The surface our nanobody covers is a largely helical patch on an anti-sigma factor antagonist. It displays isoleucine, leucine and phenylalanine side chains, together with a few polar and charged groups.

Target sequence: MQIATYEKEGTLIINIIGEVDLYNAPKIKEVINDTIKKNFTKFIINMNEVTYIDSTGIGSLIFARQTILAAKGSLRLINIKDSVKKIFELTKLNNFFTIYNSESEAIASFSK

Starting nanobody (VHH): EVQLVESGGGLVQAGGSLRLSCVASGITLSRPLNAWYRQPPGNERDWVATIIDSITRYADSVKGRFTVSRDNAKNTLYLQMNSLEPEDTATYYCWDLDYIIWGQGTLVTVSS

Co-folded model of the target and the binder:
């Protein structure tokens, strides 16, 4: 798993590439903790390159959501595809997270 | 061997209560996401409740009446069902995200 981050229009965009599981979920938590300390309040996690997610991976996304909300920030997920999308639908996570189909839609959601 | 075994079903009068259990072998229910589903006679399997780490979610039809919980030490998932109604009659299944497996089910029959 690789994580790449960049900033656009005051929003931190976190790109996750590969599998999100027991072995790599702690890295997601570290990125969230570090970026909260840098006073970011608008977050996008891009799932376009995520090929697999397990319950520990889901737990890291829940951690991100709750941690960002506690800091009075907002989180969006984007580009959930294929088998990962089916897992979100089956578990009803599609209504727990705020999800868009593109980065531009998610960025627009912050400016209302 | 990976198995989920539901128990605690039976015949109960409307307004009554039941506590369902799901015991796992070969897997760990202490991971962040487990769920309960039910299949009414002649119908599709419907989502009932999800426990996500420490967060619980419920279908609208059971909210306020059902409570999902997990005992990590016993590797057991629970569903406390109160104020049961005839519409709650179904085979109840537990579900694990990581193995994408179902148990055999336990039948709940609520008589009027």

Every structure and effect on binding here is a computed estimate, not a measurement. Numbering is sequential along each chain and follows no antibody scheme.

In the starting nanobody's CDR1, R31 forms a salt bridge with target D54 and hydrogen bonds to target S55 and T56. P32 rests on target S55, T56 and G59, and L33 on I58 and T91. In CDR2, I52 meets target I62 and L93, I55 and R57 touch target F96, and R57 also hydrogen bonds to the backbone of target K92.

In CDR3, W95 lies against target T91, and L97 against S55 and I87. D98 hydrogen bonds to target S55, close to the like charge of target D54. From the framework, Y37 hydrogen bonds to the backbone of target L90, and W47 contacts target K92.

Mutations always refer to the nanobody. Each mutant is built from, and compared with, the best design so far, which we call the baseline.

Our model suggests that I52V+L97S hinders recognition of the target. Valine shortens the side chain facing target I62 and L93, while serine puts a small polar group where leucine meets target I87. Lost hydrophobic contact is a plausible cause, but the mutant cannot be placed reliably, so its contacts are unknown.

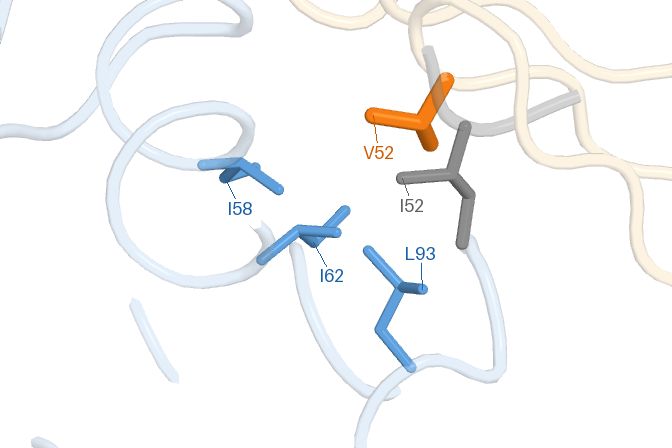
I52V beside target I58, I62 and L93, with the old side chain gray, the new one orange and target residues blue. Each close-up shows one of several predicted models, with close polar atoms joined by dashes; the text goes by what most predictions agree on, which may be fewer bonds.

The predicted effect of I52Q+R57L+W95H+D98E on binding is unfavorable. Glutamine brings a polar amide to a hydrophobic site, and leucine lacks arginine's hydrogen-bonding side chain. Histidine offers target T91 a smaller ring, and glutamate lengthens the acid beside target S55. With an uncertain pose, we cannot apportion blame.

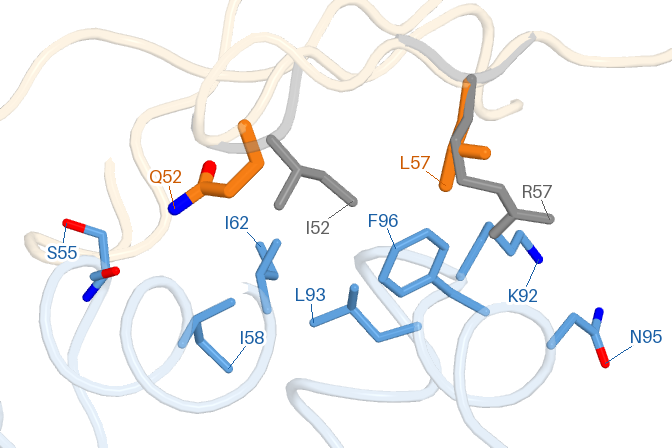
R57L and I52Q overlaid on the baseline pose, near target I62, K92, L93 and F96.

W95L+L97D is likely a setback for modelled binding. No dependable arrangement emerges, so we reason from the baseline. Leucine has less surface than tryptophan to lay against target T91, and aspartate replaces a hydrophobic partner of target I87 with a charge that target D54 may repel.

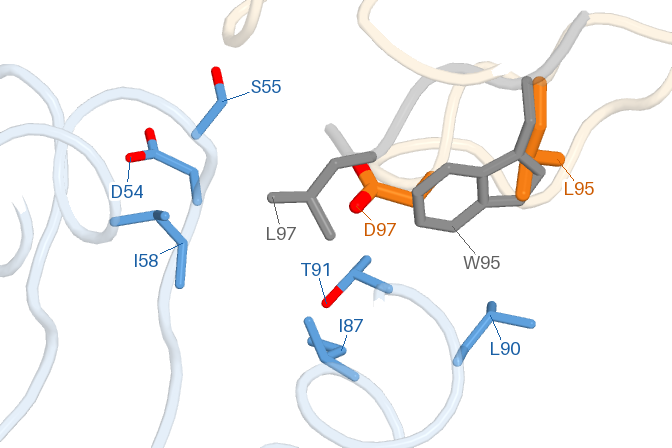
L97D and W95L overlaid on the baseline pose, near target D54, I87 and T91.

For L33I+I52Q+R57N+L97F, computed binding is weaker than the baseline's. Positions 33 and 97 stay hydrophobic but change shape, position 52 turns polar, and position 57 loses reach toward target K92. Any of these could disturb the fit, and the placement is too doubtful to say which.

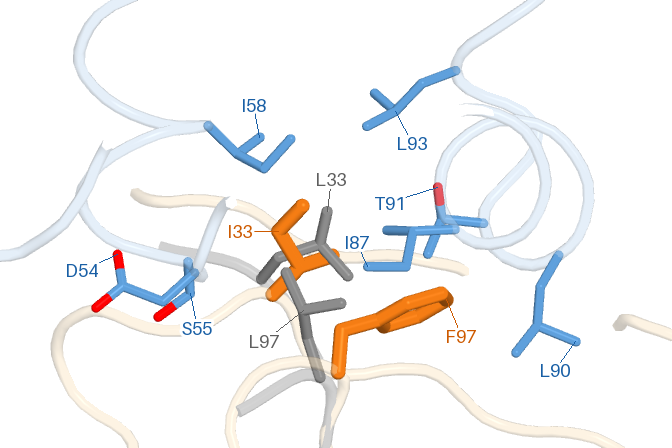
L97F and L33I overlaid on the baseline pose, near target S55, I58, I87 and T91.

Should P32N+L33N+I52Y+R57Y be adopted, we expect the target to be held more weakly. Asparagines replace nonpolar CDR1 residues lying against the helix that carries target I58 and G59, while CDR2 must accommodate bulky rings. Added polarity and crowding are both candidate explanations, with no trustworthy structure to test them.

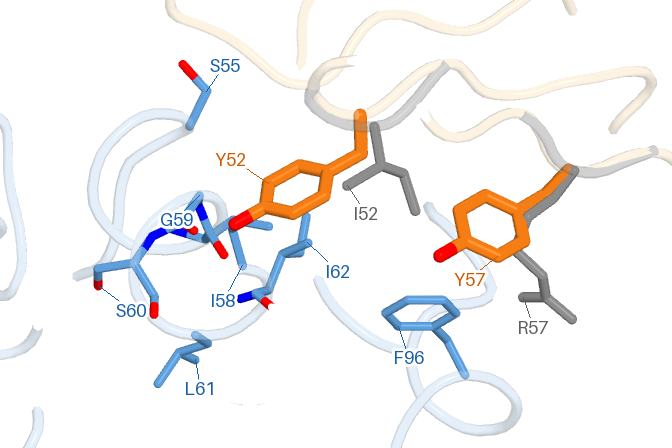
I52Y and R57Y overlaid on the baseline pose, near target I58, I62 and F96.

Our model suggests that R31N+L33S+I52F impairs recognition. Neutral asparagine cannot keep the salt bridge to target D54, serine offers little to target I58, and phenylalanine needs more room beside target I62. These remain chemical arguments, because the model does not settle on a binding mode.

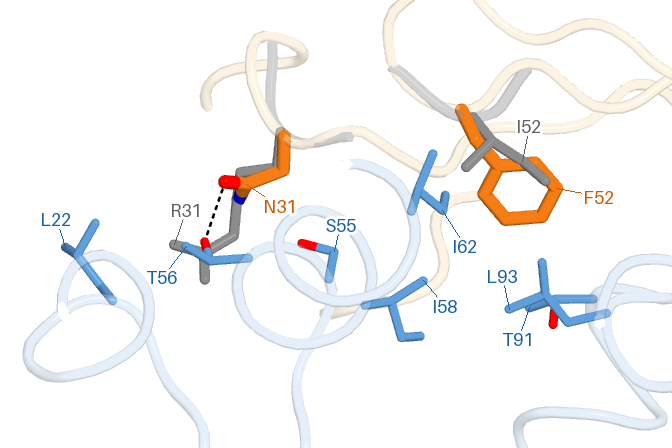
I52F and R31N with target S55, T56, I62 and L93.

The computed effect of R31W+L97V+D98N is unfavorable. It removes the charges of R31 and D98, both hydrogen-bond partners of target S55, and shortens the side chain facing target I87. The polar edge of the interface may suffer, although the new geometry is unresolved.

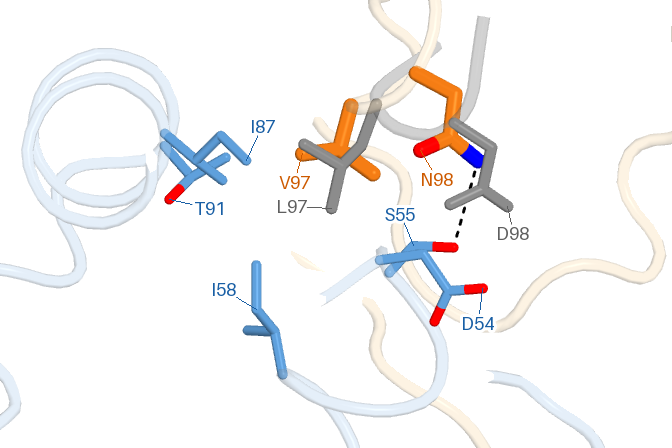
L97V and D98N with target D54, S55 and I87.

P32S+R57A+D98Y is predicted to be a step backward. Serine relaxes proline's constraint on CDR1, alanine removes most of the side chain reaching target K92 and F96, and tyrosine replaces a compact hydrogen-bond acceptor beside target S55 with a large ring. The complex is too uncertain to separate these effects.

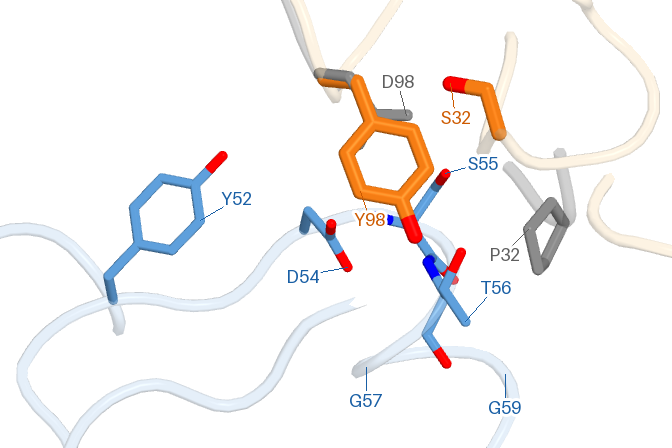
D98Y and P32S overlaid on the baseline pose, near target D54, S55, T56 and G59.

With L97W+D98N, predicted binding falls below the baseline's. Asparagine removes the like charge near target D54, which sounds helpful, but it may be a poorer partner for target S55, and tryptophan may crowd target I87. Again there is no reliable pose, and the starting design remains the baseline.

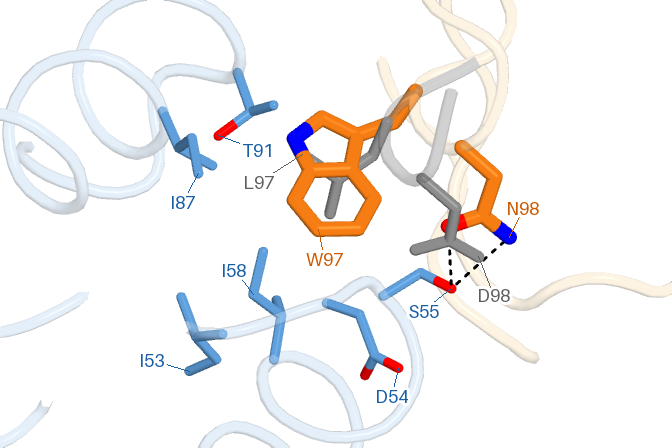
L97W and D98N with target D54, S55, I58 and I87.

If we adopt L33A+I55F, the target is expected to be held more tightly. Where I55 touches only target F96, F55 spans target I62 and F96. Alanine gives up L33's contacts with target I58 and T91. Elsewhere, P32 leaves target S55 and T56, while L97 gains contact with target D54. The ring's broader hydrophobic coverage may outweigh the losses, though neither mutation is tested alone. Both enter the baseline.

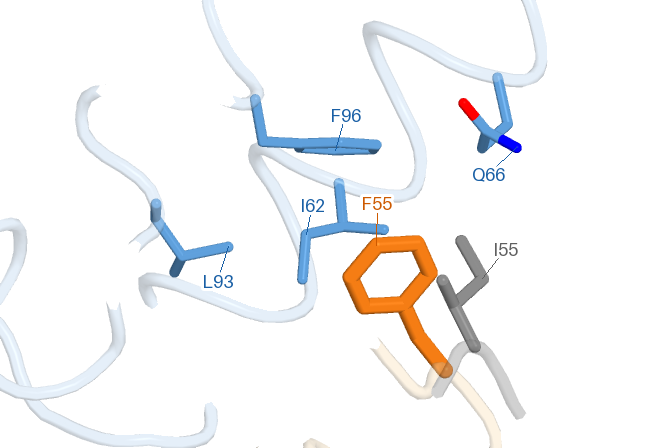
I55F with target I62, Q66, L93 and F96.

Our model suggests that R31F+D98T greatly hinders recognition. In this baseline R31 only grazes target S55 and T56, whereas D98 hydrogen bonds to both the backbone and side chain of S55. That makes the loss of aspartate a reasonable suspect, but the mutant has no credible placement, and phenylalanine could contribute too.

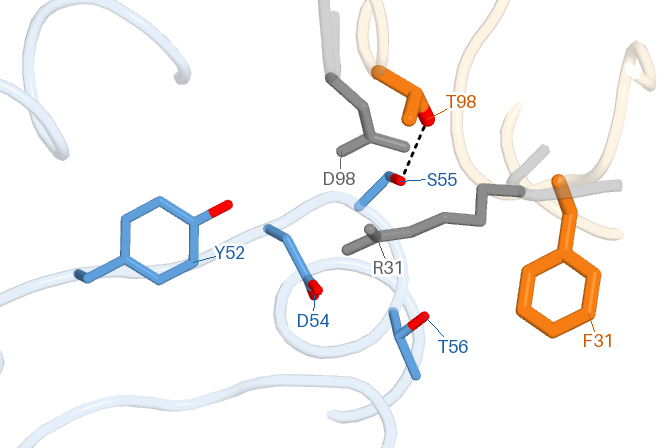
R31F and D98T with target Y52, D54, S55 and T56.

The predicted effect of P32S+A33L+I52L+R57L is strongly favorable. Restored L33 regains target I58 and T91 and adds a hydrogen bond from its own backbone to target S55. S32 brushes that serine, where proline has no steady contact. Position 52 shifts from target I58 and I62 to S55 and I58, and L57 keeps target F96 while giving up the hydrogen bond to K92. Meanwhile F55 gains target L93, and L97 loses target S55.

Perhaps removing proline lets CDR1 settle while the leucines improve the hydrophobic fit, but the credit belongs to the set. All four mutations are carried forward. Notice that P32S and R57L also occur in earlier, lower-ranked mutants: a poor combination does not condemn each member.

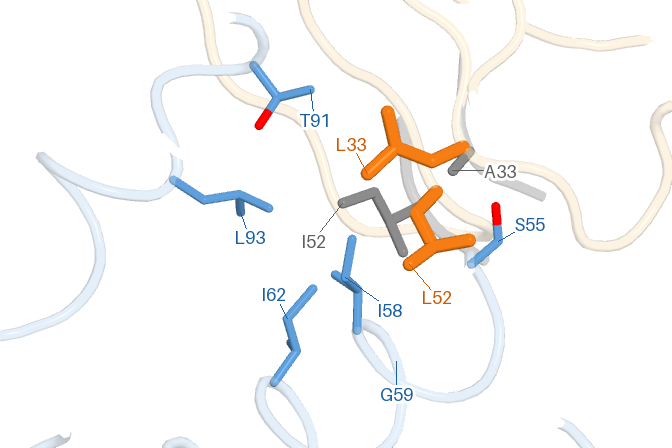
I52L and A33L with target S55, I58, I62 and T91.

S32D+F55I is likely a setback, according to the model. Aspartate, like serine, only skims target S55. Isoleucine retains target I62 and F96 but loses the ring's contact with L93. This suggests that covering the whole hydrophobic cluster matters, although the added charge may also carry a cost.

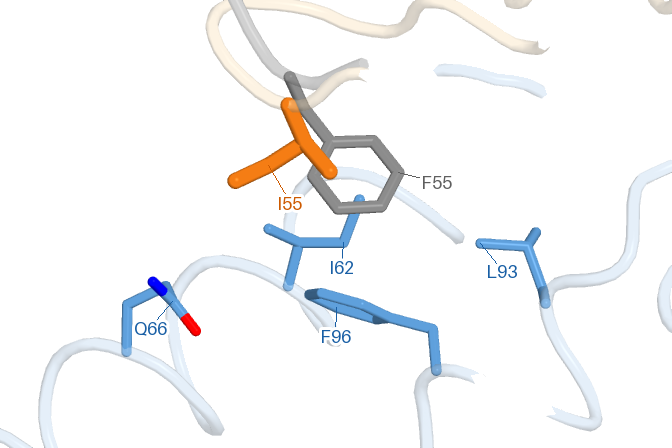
F55I with target I62, Q66, L93 and F96.

For S54D+T56I+I100D, computed binding is stronger than the baseline's. Nanobody positions 54 and 56 flank F55 in CDR2, and position 100 lies in CDR3. None touches the target steadily before or after mutation, so direct contacts do not explain the gain. This mutant becomes the baseline.

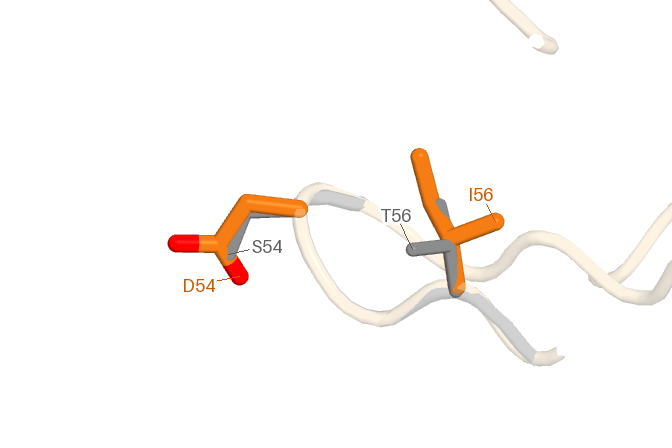
S54D and T56I on the nanobody, with no target residue close enough to draw.

Should S32R+L52G+F55G+D98S be adopted, the predicted hold on the target becomes far weaker. Glycines erase the side chains covering target I58, I62, L93 and F96, and may loosen CDR2. Beside target S55, serine replaces the hydrogen-bonding aspartate and arginine adds bulk. The model cannot position this mutant with confidence, which is consistent with losing several supports at once.

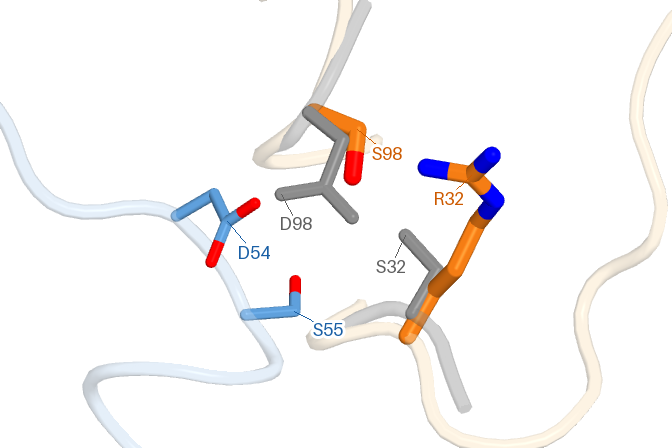
D98S and S32R overlaid on the baseline pose, near target D54 and S55.

Our model suggests that S32N+F55L+L57V severely hinders recognition. Position 32 remains in marginal contact with target S55. L55 keeps target I62 and F96 but misses L93, and V57 only grazes target T91 and F96, whereas L57 sits against F96. Hydrophobic character alone seems insufficient here: the side chains also need reach.

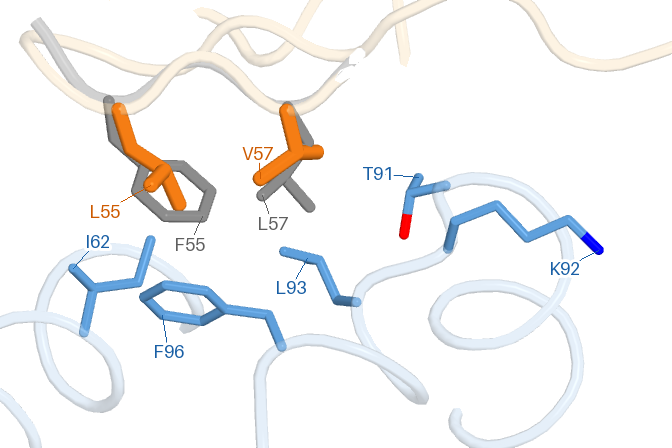
F55L and L57V with target I62, T91, L93 and F96.

The best design overall is therefore P32S+I52L+S54D+I55F+T56I+R57L+I100D, with position 33 back at its original leucine. Its interface is confidently modelled, and its predicted binding is far better than that of the start.

Final sequence: EVQLVESGGGLVQAGGSLRLSCVASGITLSRSLNAWYRQPPGNERDWVATILDDFILYADSVKGRFTVSRDNAKNTLYLQMNSLEPEDTATYYCWDLDYDIWGQGTLVTVSS

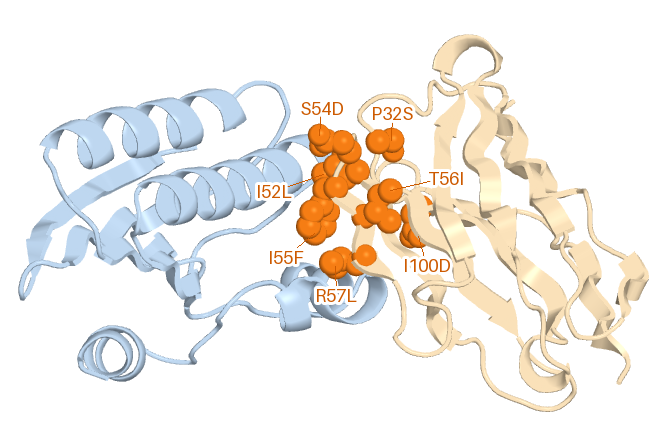
The final complex, with the target pale blue, the nanobody pale orange and side chains that differ from the start as orange spheres.

What does this target want from a binder? The predictions favor well-fitted hydrophobic coverage of its helices. In CDR2, that means phenylalanine at 55 across target I62, L93 and F96, leucine at 57 against F96, and leucine at 52 against I58. Nanobody L33 covers target I58 and T91, while W95 and L97 meet T91 and I87, respectively.

Around this core, the favored design places hydrogen bonds. D98 and the backbone of L33 engage target S55, while Y37 and T50 reach the backbones of target L90 and T91, with W47 resting on K92. It also keeps a small serine at 32, and the nanobody trio D54, I56 and D100, whose joint benefit is unexplained. The initial salt bridge to target D54 is absent from the final interface.

The predictions argue against shrinking F55 or L57, putting glutamine, glycine or an aromatic ring at 52, and replacing W95 or L97. They also favor keeping D98 despite the like charge nearby, since every mutant that replaces it ranks lower. All these preferences come from combined mutations, so they are firmer for the combinations than for any single residue.